# Pairing strands with a Thalassotalea lipoprotein

A tryptophan, with its broad, flat ring, is the most distinctive residue at this site on the target, a lipoprotein from Thalassotalea. The binder is a 73-residue miniprotein. Every structure and binding effect described here is computed, and none is measured.

Target sequence: MFKHSVILLLLTVITACANRSTNLTQMNTDIRHYITANDMTAVDRVTSFRFHGWNSISDEFLVLTSSPKRKYLIELLGYCSDIRWAHTIKLERSMDSSLHAKFDSIGIPGQPALNCRIEKIYPITSEQEDVIFAIKNPPEEETSNQ

Starting binder: ENYYDDDYFYLILKKRNGIEDVALRYPSDYFDEVISVLKSLIKDNFYVRMLSAPKKDREEFLKILKEILEEFR

This is the structural model for those sequences.
Amino acid sequence: MFKHSVILLLLTVITACANRSTNLTQMNTDIRHYITANDMTAVDRVTSFRFHGWNSISDEFLVLTSSPKRKYLIELLGYCSDIRWAHTIKLERSMDSSLHAKFDSIGIPGQPALNCRIEKIYPITSEQEDVIFAIKNPPEEETSNQ
Amino acid sequence: ENYYDDDYFYLILKKRNGIEDVALRYPSDYFDEVISVLKSLIKDNFYVRMLSAPKKDREEFLKILKEILEEFR
């Protein structure tokens, strides 16, 4: 009896921690599934990139905007947890006019140890951006009946 | 329509003679924090390439930004 109670307690604790971690992990997993399901192809370089804006998604993904029709889903190497909540980001590029996977990075001014390298760049449409943001902020009512 | 939100300060700064870009996105109640970050960046030879400020704060923000720019060249 005591062994089963300890196992239940441990499972409950793991489930609670996994729920917080699983929500972020599930978000990242759903984004990767979307990438695969839509046969999205990463590009090594974006020419004529002008930094015009950004939106955080998770600790592994964000969107960079060069113009209203030129938006890019960025996959970061490893976990970049501070970037999710940052009010200020720094884009460090090897060349001023372009964005390069594997050579360019995202950071936070005042945090020199934080240097989150860009692993993959996916050009996305506004429609694809909307789907990705819905993964980040799922409508509550859709999960209740449908 | 707009890719920015009236509830936010949005700024893009570029380093003069460099290739660093900095983007700021702060909620409207962070006015003093935005000013502090801007002073630090302008002192570090950044210039403001793009800005958007909440409607209610825009006039005061631009006045202070002008004073900062005059102070640091």

The binder's second strand pairs with the target through backbone hydrogen bonds to His87, Ile89 and Leu91, alongside the target's Phe51 and Trp54. Each step edits the current lead, the best design so far, and is judged against it. Edited residues belong to the binder, and the partners they touch belong to the target.

## The paired strand

Binder Ala23 rests against Phe51 and Trp54 and bonds backbone to backbone with Ile89. With proline in place of Ala23, is affinity gained or lost? Predicted affinity falls sharply, and no reliable pose emerges. Proline has no backbone NH and fits poorly within strands, so it probably disrupts the pairing.

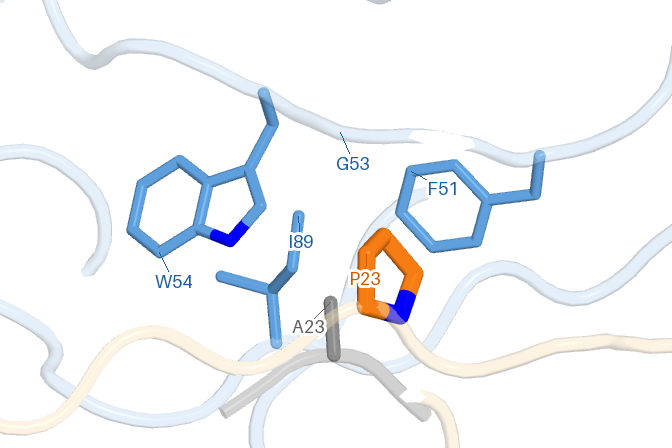
Proline in place of Ala23, overlaid on the earlier pose near Phe51, Trp54 and Ile89, with the old side chain gray, the new one orange and target residues blue. Each close-up shows one of several predicted models, with close polar atoms joined by dashes; a bond that most other predictions lack is treated as absent in the text.

Val22 lies against the target's Lys90 and Pro109. Does binding survive methionine in place of Val22 intact? No, it is predicted to weaken, and the binder's placement becomes uncertain. A long, flexible side chain may support the strand less well than compact, branched valine.

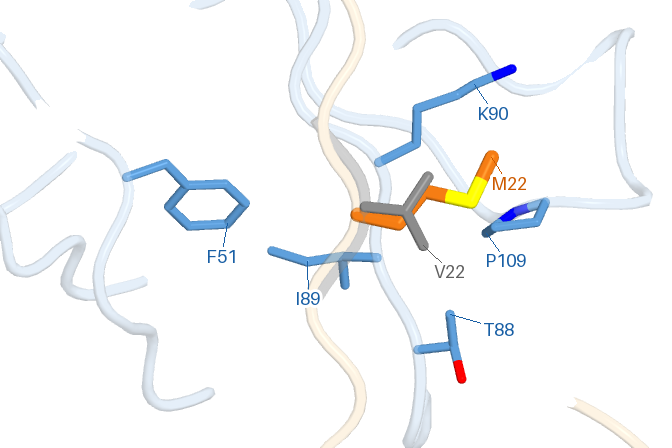
Methionine in place of Val22, with target Lys90 and Pro109.

Suppose glutamate goes in place of Val22, against the same Lys90 and Pro109. Would that be an upgrade? No, it is a predicted downgrade. Glutamate touches the same partners but forms no salt bridge with the lysine. This again suggests that valine's shape and preference for strands matter.

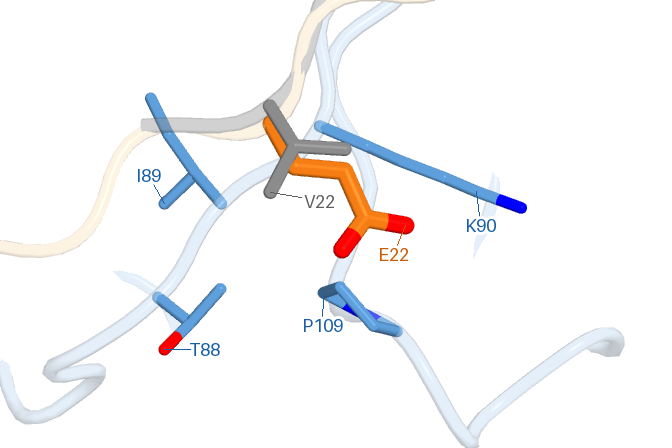
Glutamate in place of Val22, with target Lys90 and Pro109.

Glu20 forms a salt bridge with the target's Lys90 but sits near its like-charged Glu92. What does phenylalanine in place of Glu20 mean for target engagement? Probably no change. The ring leans on Lys90 and Glu92, and this packing, with relief from repulsion, may offset the lost salt bridge.

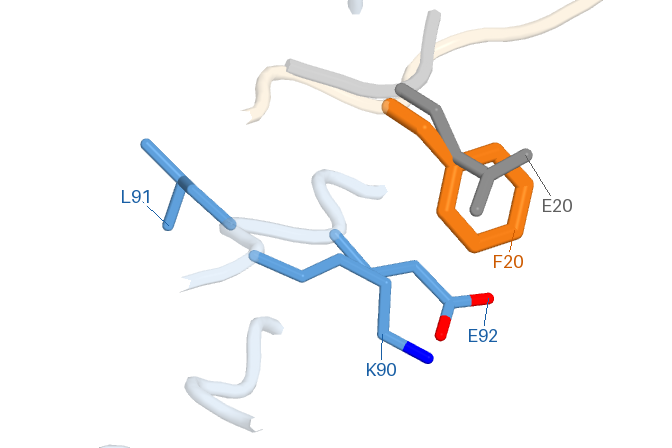
Phenylalanine in place of Glu20, with target Lys90 and Glu92.

Asp21 touches Phe51, bonds to the backbone of Leu91 and forms a salt bridge with Arg93, close to the like-charged Asp96. What happens when the binder carries leucine in place of Asp21? Binding probably deteriorates badly, and the model finds no trustworthy pose. Leucine likely leaves the arginine without a polar partner.

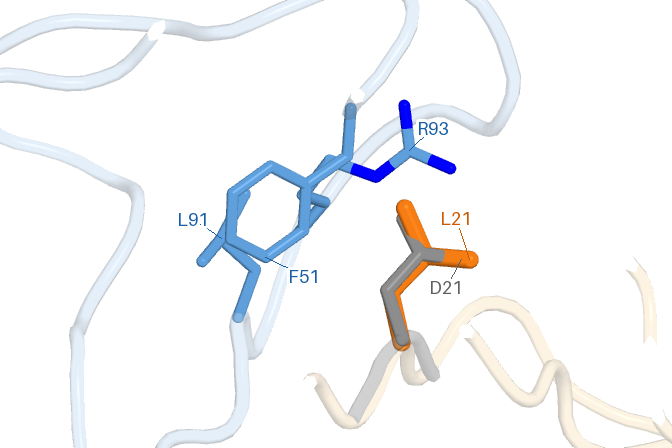
Leucine in place of Asp21, with target Phe51, Leu91 and Arg93.

Tyr26 lies against the target's His87 and hydrogen bonds to Thr88. Does leucine in place of Tyr26 gain or lose affinity? The prediction is a large loss, with no settled pose. Leucine has neither the flat ring nor the hydroxyl, and either may help secure this end of the strand.

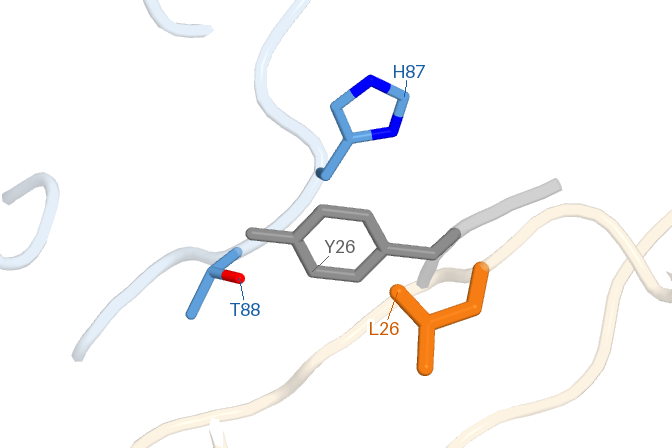
Leucine in place of Tyr26, with target His87 and Thr88.

Leu24 contacts Thr88, while Arg25 lies along Trp54 and hydrogen bonds to His87 through its backbone. Does binding survive glutamate in place of both Leu24 and Arg25? No, it is predicted to weaken greatly, and the pose is unresolved. Acidic side chains may be poor substitutes for nonpolar packing and for an arginine against an aromatic ring, but neither edit can be singled out.

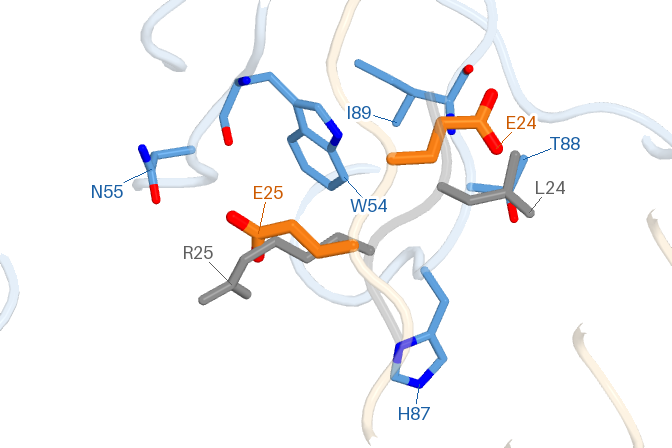
Glutamates in place of Leu24 and Arg25, overlaid on the earlier pose near target Trp54, His87 and Thr88.

Suppose tyrosine goes in place of Asp21, the residue that touches Phe51 and Leu91 and pairs its charge with Arg93. Is that an upgrade? No, the model calls it a downgrade. Tyrosine keeps the Phe51 contact and the backbone bond to Leu91, and it packs against and hydrogen bonds to Arg93. Binder Lys14 also no longer sits near that arginine. Together with leucine's larger loss, this suggests that a polar group recovers only part of what a negative charge provides.

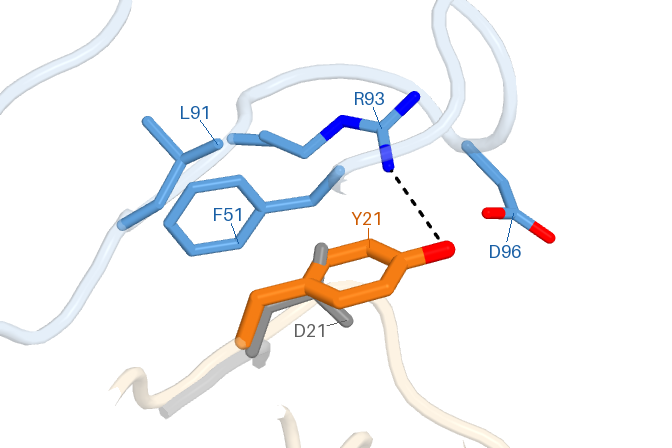
Tyrosine in place of Asp21, with target Phe51, Leu91, Arg93 and Asp96.

## The N-terminus and the flanks

Tyr3 grazes the target's His52. Arg49 lies against the target's like-charged Arg50 and hydrogen bonds to the backbone of Phe51. How do leucine in place of Tyr3 and lysine in place of Arg49 affect engagement? It probably stays about the same. Leu3 still grazes His52, while Lys49 makes no lasting contact. The arginine's contacts seem dispensable, at least in this combination.

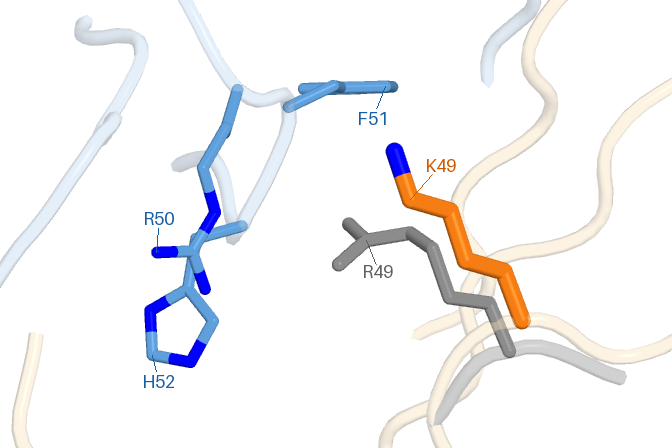
Lysine in place of Arg49, with target Arg50, Phe51 and His52.

Asn2 has no consistent contact with the target. What happens with phenylalanine in place of Asn2? Binding probably improves, and this design becomes the current lead. Phe2 also stays clear of the target. Elsewhere, binder Ile19 gains a backbone bond with Arg93 and Glu20 settles against Glu92, while Pro27 leaves His87. The effect appears indirect, perhaps through a shift in how the binder sits.

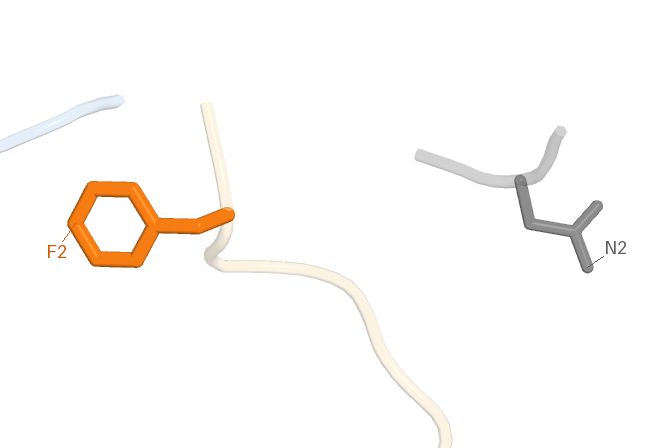
Phenylalanine in place of Asn2, with the old binder overlaid on the new pose and no target residue near enough to draw.

With leucine in place of Phe2, which makes no regular target contact, is affinity gained or lost? Predicted affinity drops steeply. Leu2 does not engage the target either. The Ile19 backbone bond and the packing of Glu20 on Glu92 disappear, while Pro27 returns to His87 and binder Tyr10 meets His52. This reversal suggests that the shift needs something of phenylalanine beyond hydrophobicity, though the contacts do not reveal what.

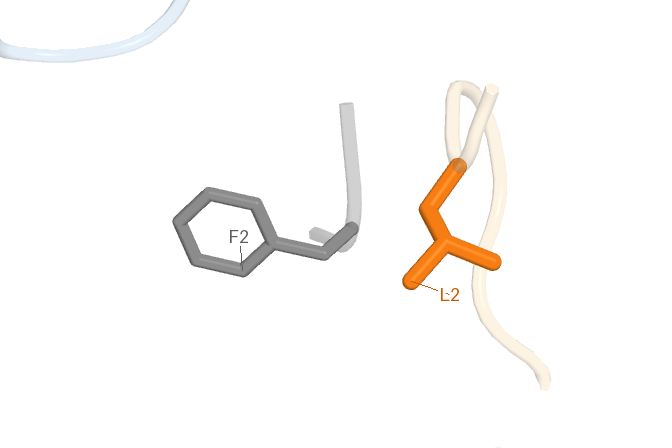
Leucine in place of Phe2, with no target residue near enough to draw.

Ile19 bonds to the backbone of Arg93 and nestles against Arg93, Ser94 and Asp96. Does binding survive leucine in place of Ile19 intact? Yes, and it is predicted to improve, so Leu19 joins Phe2 in the current lead. Leucine keeps those contacts and also reaches Met95, although binder Arg49 stops packing against Arg50. Branching farther from the backbone probably suits this target loop better.

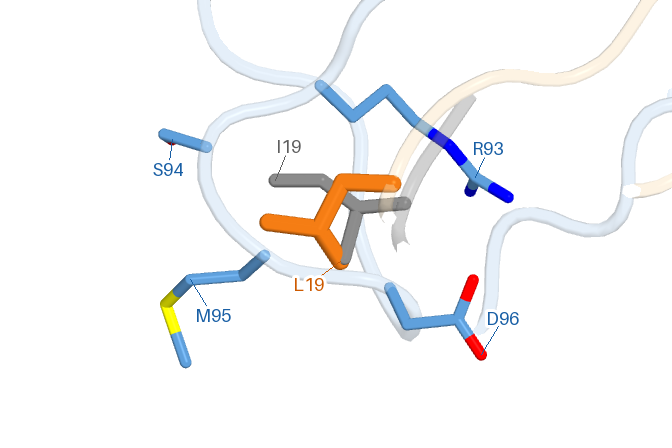
Leucine in place of Ile19, with target Arg93, Ser94, Met95 and Asp96.

Glu1 brushes the target's Pro68, and in the current lead Ile12 only skims Phe51 and His52. Would glutamine in place of Glu1, with leucine in place of Ile12, be an upgrade? Yes, it is a predicted upgrade, and both edits are carried forward. Gln1 has no persistent contact, Leu12 sits firmly against His52, and Glu20 regains its salt bridge with Lys90. Closer packing on the histidine is a plausible reason, but neither edit is tested alone.

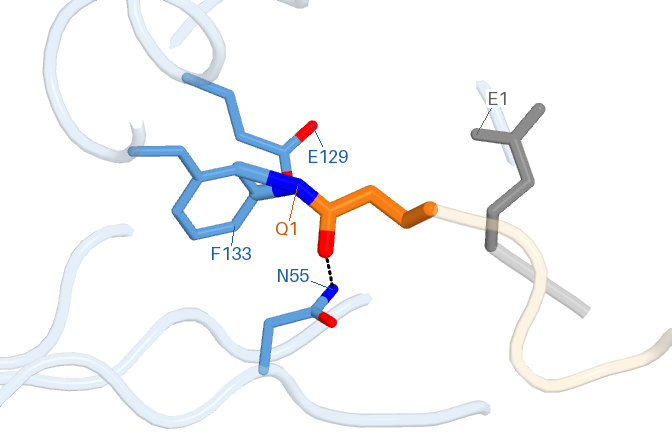
Glutamine in place of Glu1, with the old binder overlaid on the new pose and target Asn55, Glu129 and Phe133 shown.

## The paired strand and its neighbours

Lys14 forms a salt bridge with the target's Asp96, near the like-charged Arg93. What follows for engagement with arginine in place of Lys14? It is probably much weaker. Arginine keeps the same salt bridge and the same proximity to Arg93, so the contacts leave this loss unexplained.

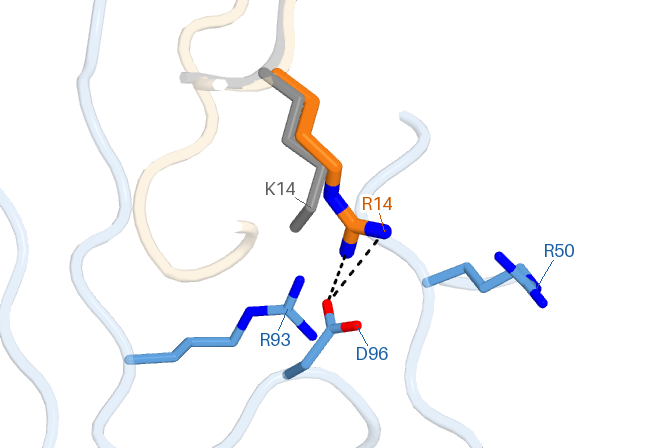
Arginine in place of Lys14, with target Arg50, Arg93 and Asp96.

Val22 rests on Lys90 and Pro109, and Ala23 touches Phe51 and Trp54 while pairing with Ile89. What happens with alanine in place of Val22 and glycine in place of Ala23? Binding probably deteriorates severely, and no dependable pose remains. Trimming adjacent side chains likely removes packing and loosens the strand, though each edit's share is unknown.

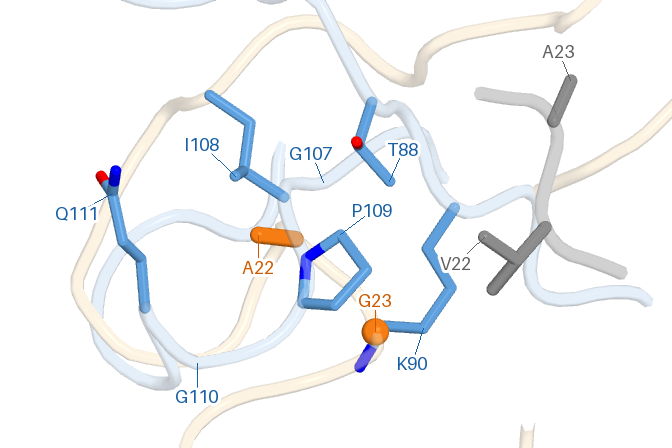
Alanine and glycine in place of Val22 and Ala23, overlaid on the earlier pose near target Thr88, Lys90 and Pro109.

Val37, in the binder's first helix, only just reaches the target's Thr88. Does glutamine in place of Val37 gain or lose affinity? The model predicts a heavy loss and cannot place the binder with confidence. So faint a contact hardly explains this, and the longer, polar side chain may instead disturb the binder's own packing.

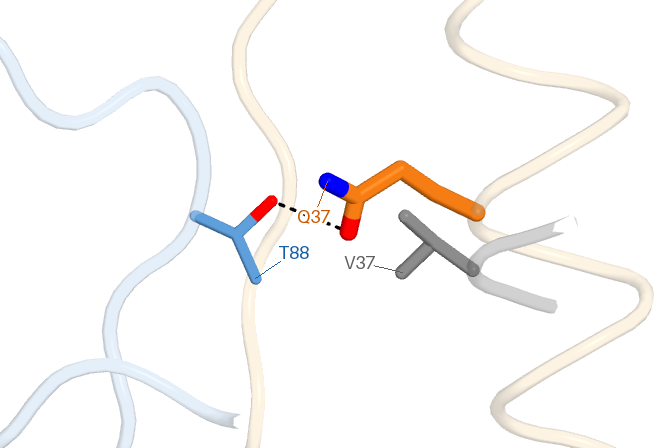
Glutamine in place of Val37, with target Thr88.

Lys14 pairs with Asp96 near Arg93, and Ala23 meets Phe51, Trp54 and Ile89. Does binding survive arginine in place of Lys14 together with glycine in place of Ala23? Yes, it is predicted to stay about level, and the current lead stands. Arg14, still near Arg93, now hydrogen bonds to the backbone of Asp96. Gly23 keeps the Ile89 bond but loses the aromatic contacts. Binder Leu12 gains contact with Phe51, and Tyr26 trades its hydrogen bond to Thr88 for packing. Glycine appears to offset the cost of Arg14, perhaps by letting the interface resettle.

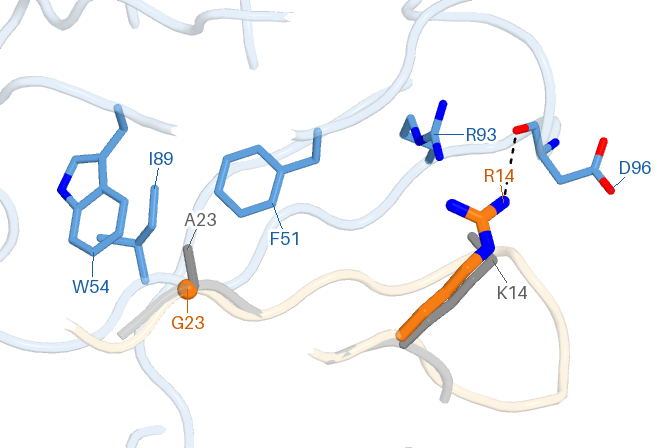
Arginine in place of Lys14 and glycine in place of Ala23, with target Phe51, Trp54, Ile89, Arg93 and Asp96.

## What this target wants

The best design carries Gln1, Phe2, Leu12 and Leu19. It is predicted to bind far better than the starting binder, and its modelled interface is confident.

Final binder: QFYYDDDYFYLLLKKRNGLEDVALRYPSDYFDEVISVLKSLIKDNFYVRMLSAPKKDREEFLKILKEILEEFR

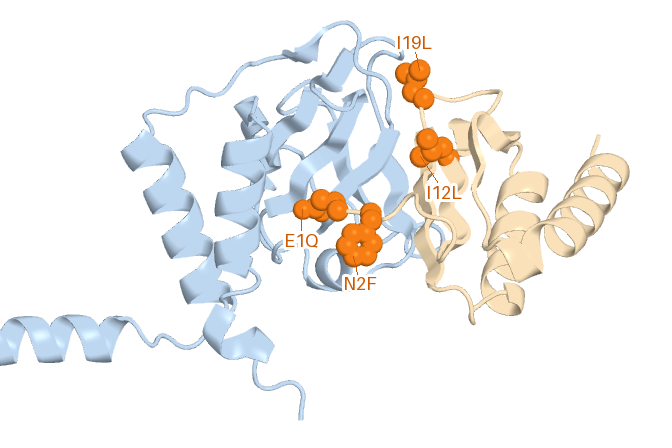
The whole final complex, with the target pale blue, the binder pale orange and side chains that differ from the start as orange spheres.

The predictions favor an unbroken binder strand paired with the target from His87 to Arg93. Along it, they favor aspartate at 21 facing Arg93, branched valine at 22 against Lys90 and Pro109, a small residue at 23 beside Phe51 and Trp54, and tyrosine at 26 against His87 and Thr88. Leu24 and Arg25 are best retained, while position 20 accepts glutamate or phenylalanine.

Around that strand, the predictions favor leucine at 19 against the target's Arg93 to Asp96 loop, lysine at 14 facing Asp96, and leucine at 12 on His52, tested only together with Gln1. Phenylalanine at 2 and valine at 37 are preferred despite little or no target contact.

The predictions argue against proline at 23, losing the charge at 21, replacing Val22 or Tyr26, placing glutamates at both 24 and 25, and introducing Leu2, Gln37 or Arg14 alone.